User: The target is ribosome hibernation promoting factor from an unclassified member of candidate division Zixibacteria, and the binder is a nanobody.

Target sequence: MQTRITARHYQLNNGIKEFAEERISSLSKFFENIIDVHIILDQERHNQIAELAVKVYGTHLRSKAKSSDMRASIDQAVEKMEQQLKKYKTRLKQKDPEKITRSKTFQMGSLEQPGSF

Starting nanobody: QVQLVESGGGLVQPGGSLRLSCVASGFTVSTSTMNWFRQAPGKEREFVAGVLSYRGYTYYADSVKGRFTVSRDDAKNTVYLQMNSLKPEDTGVYYCKRENYRLDEYLWGQGTQVTVSS

Backbone model:
């Protein structure tokens, strides 16, 4: 799992960087087939914004959270992503009971919602 | 059964202090993000303060920073909100909320009334 942090209109410090990296690393314990994670940290007026993009086989998942605190926004975005990964994993299991009705995995996620929270 | 019960509200003069409690049963508070919200008459519920399940990190609305402190006592399965330097605009019903994104579940307590008036 590769992780990348981008800061936009936001001064990234080591404390926030370490928190984001540690919090993102928990996703691999939850879902073992994560290819890439990109987190974008941004600020609009009084909102601290965290957006996650997670690449798995067959799809890209997105989550977004904003609050008055960047650590809270990062945590909320990660928890929303955990929910999406749980739902994605459940869909894979439902499509695999007999293997004869399974749709192609790489197309399943392209119809999923963007992380517009 | 899973339940949240708030207590500690009451009538207090401006500049006074109150401590709210949110006692949880049916789950362990440290496994969920726990938030405090409040609702003034005629307004929507607004976020006040919270504590993450992750390492117990705390965070606050700007309007209460420096005056309110949220804490968690895992031994008593309780979340506290210490409210100092209370103002009339802090008046409202205070709710405890469990955020459990892994189970797609949210749980509200019944609320406790806080009134700041002379």
């Amino acid at each position: 799992m590769q992780t990348r942090i981008t800061a936009r209109h936001y001064q990234l410090n080591n404390g926030i960087k370490e928190f984001a990296e540690e919090r993102i690393s928990s996703l691999s314990k939850f879902f073992e087939n994560i290819i890439d994670v990109h987190i974008i940290l941004d600020q609009e007026r009084h909102n601290q914004i965290a957006e996650l993009a997670v690449k798995v086989y067959g799809t890209h998942l997105r989550s977004k959270a904003k609050s008055s605190d960047m650590r809270a926004s990062i945590d909320q975005a990660v928890e929303k992503m955990e929910q999406q990964l749980k739902k994605y994993k459940t869909r894979l299991k439902q499509k695999d009971p007999e293997k004869i009705t399974r749709s192609k995995t790489f197309q399943m996620g392209s119809l999923e919602q963007p992380g517009s929270f | 059964q899973v339940q949240l019960v708030e207590s500690g509200g009451g009538l207090v003069q401006p500049g006074g202090s109150l401590r709210l409690s949110c006692v949880a049963s049916g789950f362990t508070v440290s496994t969920s993000t726990m938030n405090w919200f409040r609702q003034a008459p005629g307004k929507e519920r607004e976020f006040v303060a919270g504590v993450l399940s992750y390492r117990g990190y705390t965070y606050y609305a700007d309007s209460v920073k420096g005056r309110f402190t949220v804490s968690r006592d895992d031994a008593k399965n309780t979340v506290y909100l210490q409210m100092n330097s209370l103002k009339p605009e802090d008046t409202g019903v205070y709710y405890c909320k469990r955020e459990n994104y892994r189970l797609d579940e949210y749980l509200w307590g019944q609320g406790t009334q806080v009134t700041v008036s002379s």

What is the site like?

Expert: It is mostly helical, including target residues Phe19, Glu22, Arg23, Arg71, Ala72, Asp75 and Gln76, with Ser68 and Asp69 in a loop. Numbering is sequential along each chain, without an antibody scheme. All complexes here are modeled, and the binding outcomes are predictions drawn from them, not measurements.

User: With the starting nanobody as the incumbent, what does mutating its Tyr57 to Ser do?

Expert: The mutant is expected to be a weaker binder. Neither design docks convincingly, so contacts cannot explain this CDR2 result.

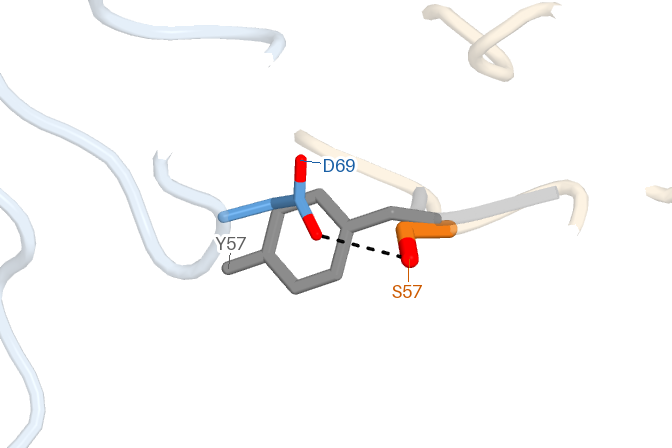
Tyr57 to Ser near target Asp69, with the old binder laid onto the new pose (old side chain gray, new orange, target residues blue). These views use one predicted model apiece and draw its polar contacts as dashes; the discussion ignores those that don't recur across predictions.

User: What about Tyr54 to Arg, also in CDR2?

Expert: A weaker binder is expected. The placement remains uncertain, leaving no reliable contacts to interpret.

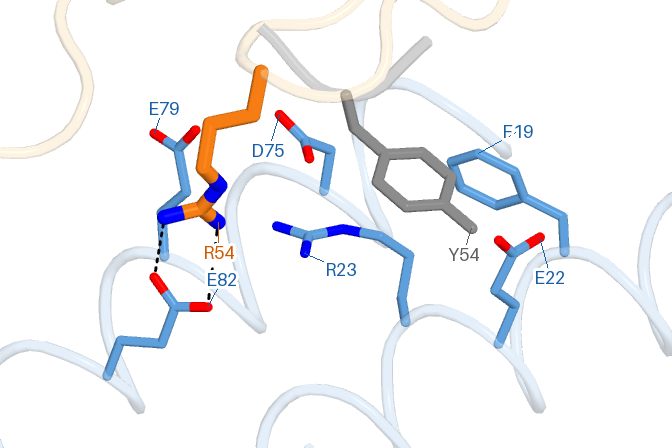
Tyr54 to Arg, with target residues including Phe19, Glu22 and Arg23.

User: And Tyr54 to Trp with Asp104 to Glu?

Expert: This mutant is expected to be a stronger binder and becomes the incumbent. A credible pose emerges, with Trp54 against the target's Phe19, Glu22 and Arg23, while Glu104 in CDR3 makes no lasting contact. The broad indole plausibly suits the phenyl ring and the carbon stems of the charged residues, though neither mutation is tested alone.

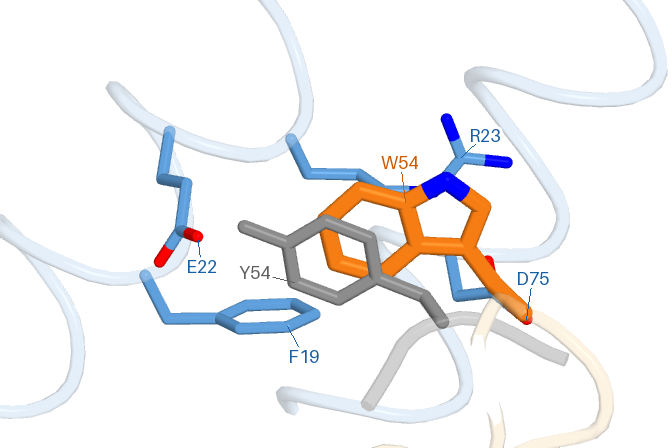
Tyr54 to Trp, with target Phe19, Glu22, Arg23 and Asp75.

User: How does Leu52 to Tyr with Arg102 to Gly fare?

Expert: It is expected to be a much weaker binder. In the incumbent, Leu52 in CDR2 rests on target Phe19, Ala72 and Asp75, and Arg102 in CDR3 has no steady partner. The mutant cannot be placed reliably. A buried hydroxyl or a floppier loop could be responsible.

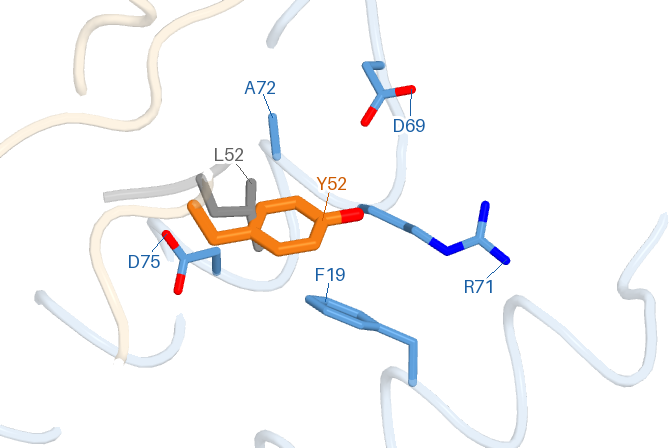
Leu52 to Tyr, with target Phe19, Asp69, Arg71, Ala72 and Asp75.

User: What about Leu52 to Phe?

Expert: The prediction is a stronger binder, so Phe52 is carried forward. It keeps leucine's contacts and adds target Arg71, suggesting that the ring fills this patch better. The pose shifts: binder Tyr59 meets target Ala72 and binder Arg102 meets Gln83, while binder Tyr101 leaves Ser67 and Ala72.

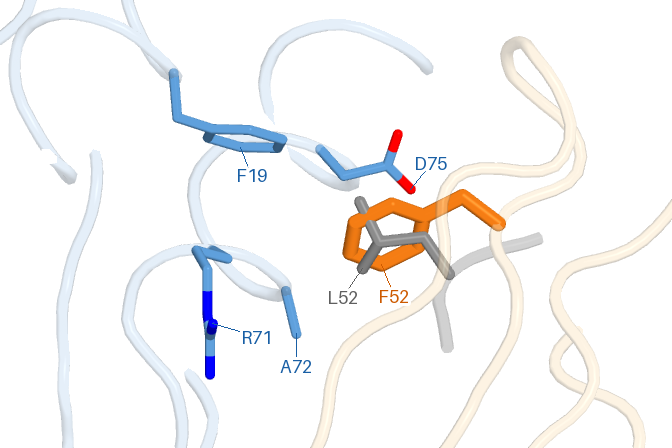
Leu52 to Phe, with target Phe19, Arg71, Ala72 and Asp75.

User: And Arg102 to Tyr?

Expert: A much weaker binder is expected. Arg102 lies against target Gln83, close to the similarly charged Lys86. Tyrosine would remove that repulsion, yet the docking becomes uncertain, so the contacts do not explain the loss.

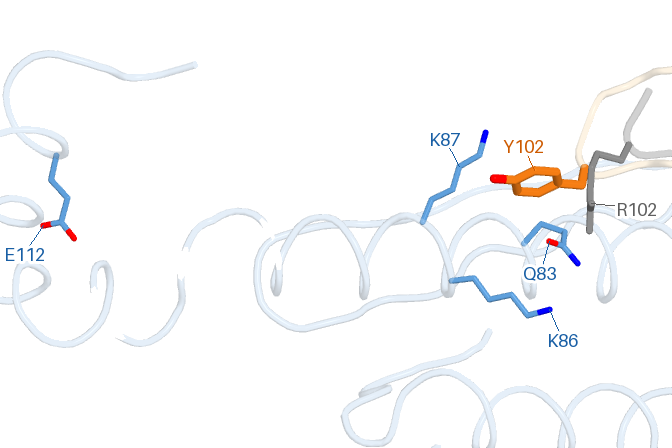
Arg102 to Tyr, with target Gln83, Lys86, Lys87 and Glu112.

User: What does Arg55 to Leu do in CDR2?

Expert: This mutant is expected to be a far weaker binder. Arg55 leans on target Glu22 and forms a salt bridge with it. Leucine cannot pair with that charge, which may be why no dependable pose remains.

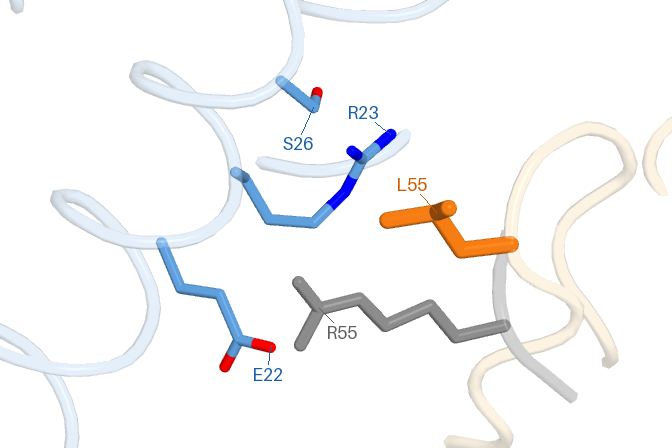
Arg55 to Leu, with target Glu22, Arg23 and Ser26.

User: How about Thr33 to Asn in CDR1?

Expert: It is expected to be a stronger binder and takes over as incumbent. Threonine only grazes target Asp75, whereas asparagine hydrogen bonds to it, probably because its amide reaches farther. That apparently outweighs losing the contacts of binder Tyr59 and Arg102 with target Ala72 and Gln83, respectively.

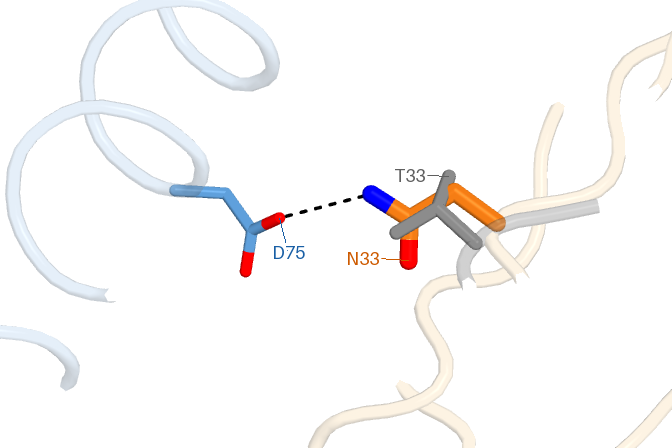
Thr33 to Asn, with target Asp75.

User: With Asn33 in place, what does Arg102 to Tyr do?

Expert: The expectation is a weaker binder. Arginine now just brushes target Gln83, and tyrosine sits more fully against it. The added contact does not account for the decline.

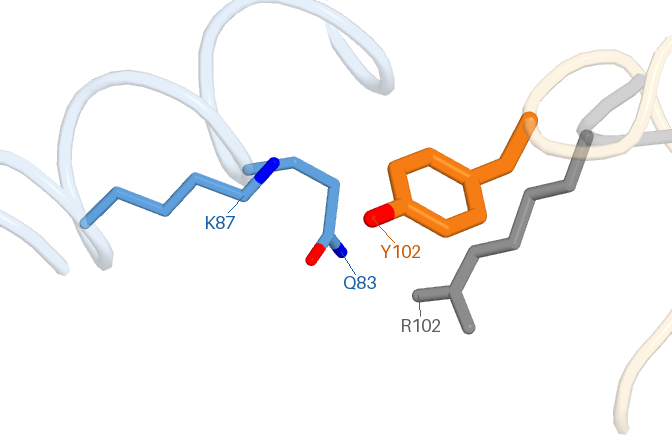
Arg102 to Tyr, with target Gln83 and Lys87.

User: And Phe52 to Leu together with Arg102 to Tyr?

Expert: That pair is expected to give a much weaker binder. Leu52 retains target Phe19 and Asp75 but loses Arg71 and Ala72, while Tyr102 settles on target Glu79 instead of Gln83. Poorer filling at position 52 may contribute, but this mutant cannot separate the mutations.

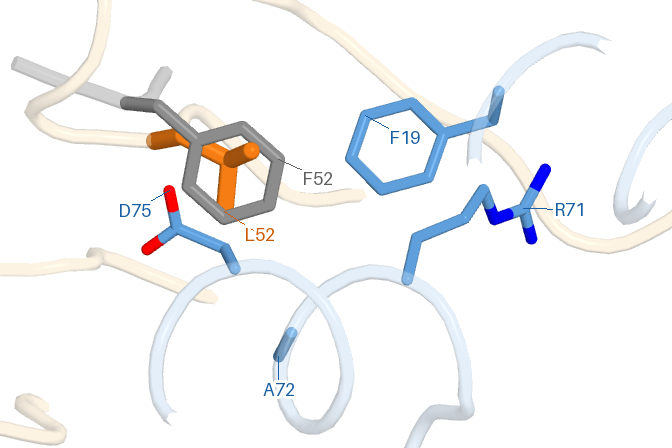
Phe52 to Leu, with target Phe19, Arg71, Ala72 and Asp75.

User: What about Glu99 to Asp with Arg102 to Tyr?

Expert: A far weaker binder is predicted. Neither acid at CDR3 position 99 steadily touches the target. Tyr102 replaces a glancing contact with packing against target Glu79, Lys80 and Gln83, plus a hydrogen bond to the Lys80 backbone. Binder Tyr59 also regains Ala72. These gains leave the outcome unexplained, and show that more contact need not mean a better design.

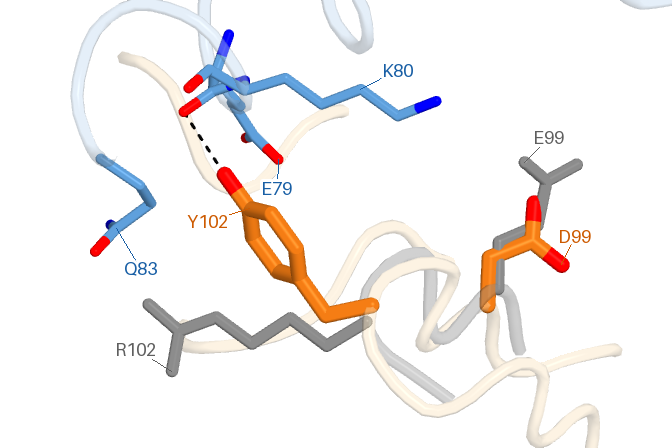
Arg102 to Tyr and Glu99 to Asp, with target Glu79, Lys80 and Gln83.

User: How does Arg55 to Gln fare?

Expert: It is expected to be a much weaker binder. The salt bridge to target Glu22 disappears, and glutamine merely skims target Lys29. Since polar glutamine and nonpolar leucine both fall short, arginine's charge and reach probably matter.

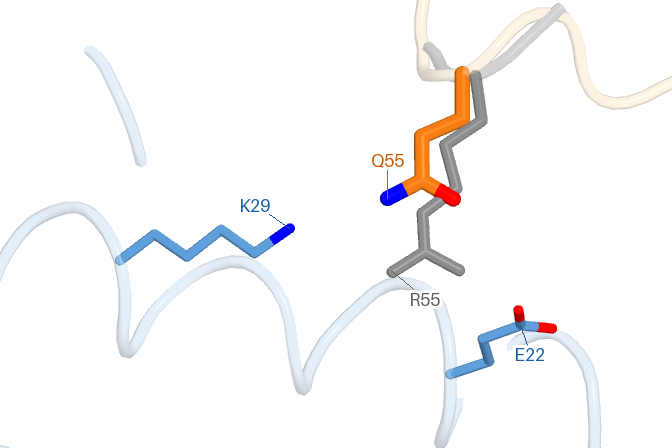
Arg55 to Gln, with target Glu22 and Lys29.

User: And Tyr106 to Phe in CDR3?

Expert: Predicted binding is about the same, and the incumbent stays. Neither ring makes steady contact with the target, so the hydroxyl seems to matter little.

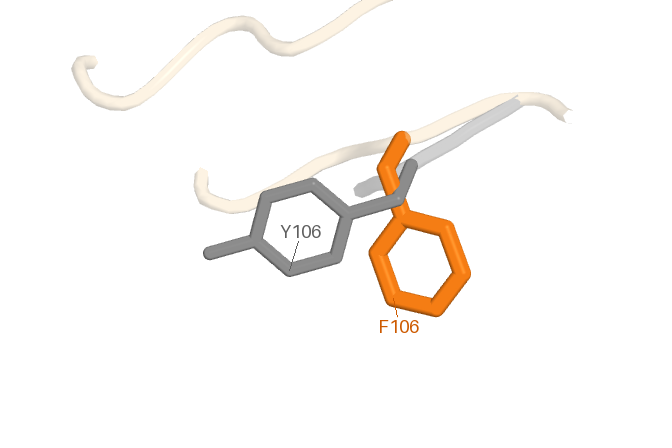
Tyr106 to Phe, with the old binder laid onto the new pose and no target residue close enough to draw.

User: What does Phe52 to Leu do alone?

Expert: The mutant is expected to be a much weaker binder. Leucine touches target Phe19, Ala72 and Asp75 but misses Arg71. The pose shifts, and a new hydrogen bond from binder Glu99 to target Ser68 evidently does not compensate. This supports the idea that the patch needs the larger ring.

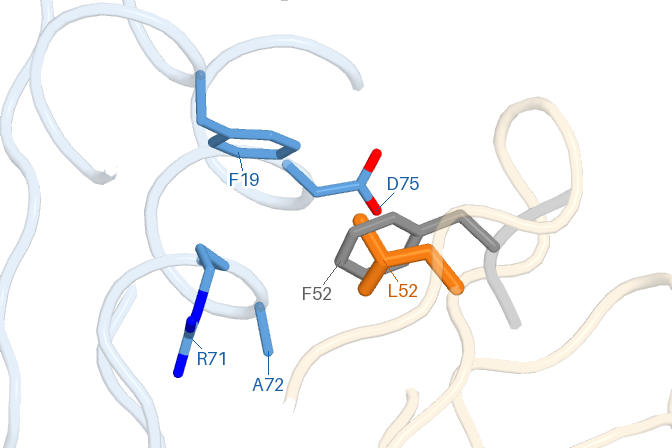
Phe52 to Leu, with target Phe19, Arg71, Ala72 and Asp75.

User: And Phe52 to Gln?

Expert: A far weaker binder is expected. Phenylalanine's packing against target Phe19, Arg71, Ala72 and Asp75 gives way to an uncertain placement. A flexible, polar amide is probably a poor substitute for a flat, hydrophobic face.

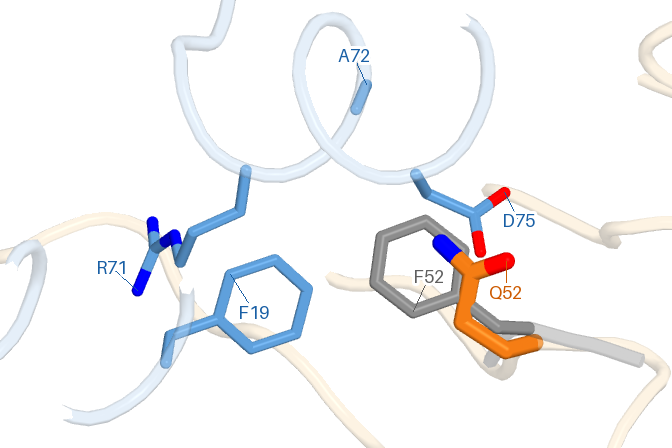
Phe52 to Gln, with the mutant laid onto the earlier pose beside target Phe19, Arg71, Ala72 and Asp75.

User: What about Tyr101 to Asp in CDR3?

Expert: This is expected to be a much weaker binder. Tyr101 rests on target Gln76. Aspartate instead contacts target Ala65, makes a backbone hydrogen bond with Gln76 and forms a salt bridge with Lys80. As the pose shifts, binder Glu99 hydrogen bonds to target Ser68 and binder Tyr59 leaves Asp69. The new polar pairs may not repay the lost aromatic packing and the cost of shedding water.

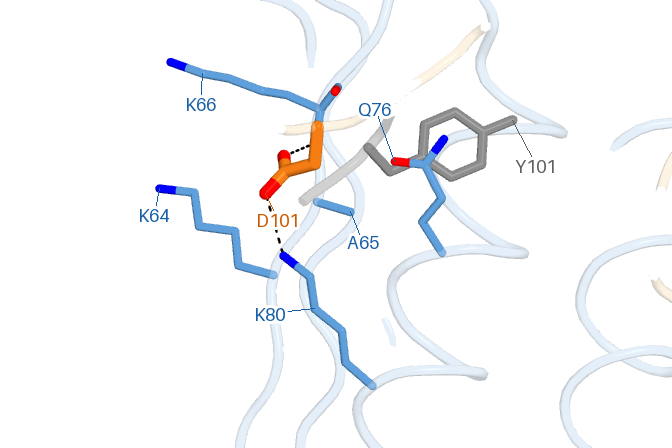
Tyr101 to Asp, with the old binder laid onto the new pose beside target Lys64, Ala65, Lys66, Gln76 and Lys80.

User: How about Asn100 to Asp?

Expert: Binding is expected to be essentially unchanged, so the incumbent remains. Neither residue at this CDR3 position steadily engages the target. Binder Tyr101 picks up contacts with target Glu79 and Lys80, without evident benefit.

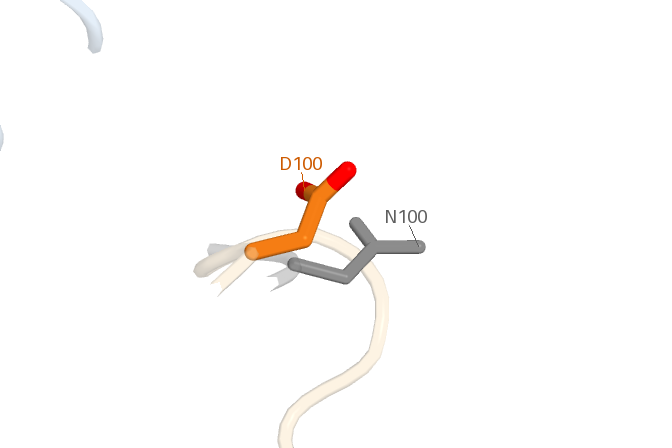
Asn100 to Asp, with no target residue close enough to draw.

User: Which design is best overall?

Expert: The one carrying Thr33 to Asn, Leu52 to Phe, Tyr54 to Trp and Asp104 to Glu. It is expected to be a much stronger binder than the start, with moderate confidence in its modeled interface.

Final sequence: QVQLVESGGGLVQPGGSLRLSCVASGFTVSTSNMNWFRQAPGKEREFVAGVFSWRGYTYYADSVKGRFTVSRDDAKNTVYLQMNSLKPEDTGVYYCKRENYRLEEYLWGQGTQVTVSS

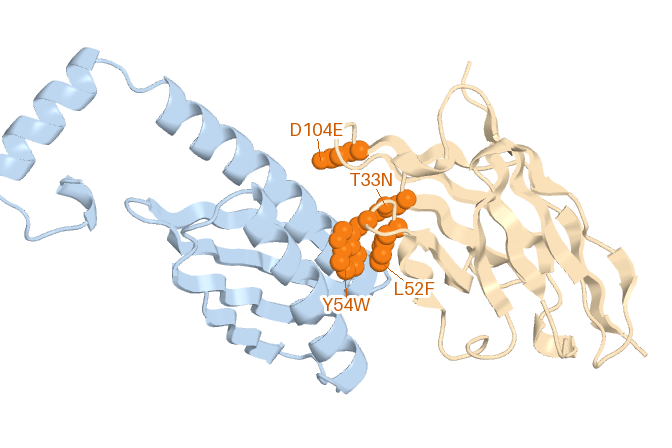
The whole final complex, with the target pale blue, the binder pale orange and side chains that differ from the start as orange spheres.

User: What does this target want from a binder?

Expert: The predictions favor an aromatic CDR2 gathered around target Phe19. Binder Phe52 covers it along with Arg71, Ala72 and Asp75, and binder Tyr57 also touches it. Binder Trp54 spans Phe19, Glu22 and Arg23, though its benefit is never separated from that of Glu104.

They also favor specific partners for the target's acids: a long, positive Arg55 for Glu22, and a hydrogen bond donor, Asn33, for Asp75. Completing the interface, binder Tyr59 lies on target Asp69 and Arg71, framework Tyr60 makes a backbone hydrogen bond with Arg71, and binder Tyr101 sets its ring against Gln76.

In the binder, the predictions argue against leucine or glutamine at 52 or 55, aspartate at 101 and tyrosine at 102, even where these add contacts. Ser57 and Arg54 are disfavored too, but are tested only in the uncertainly placed starting design. Conservative mutations at 100 and 106 appear neutral.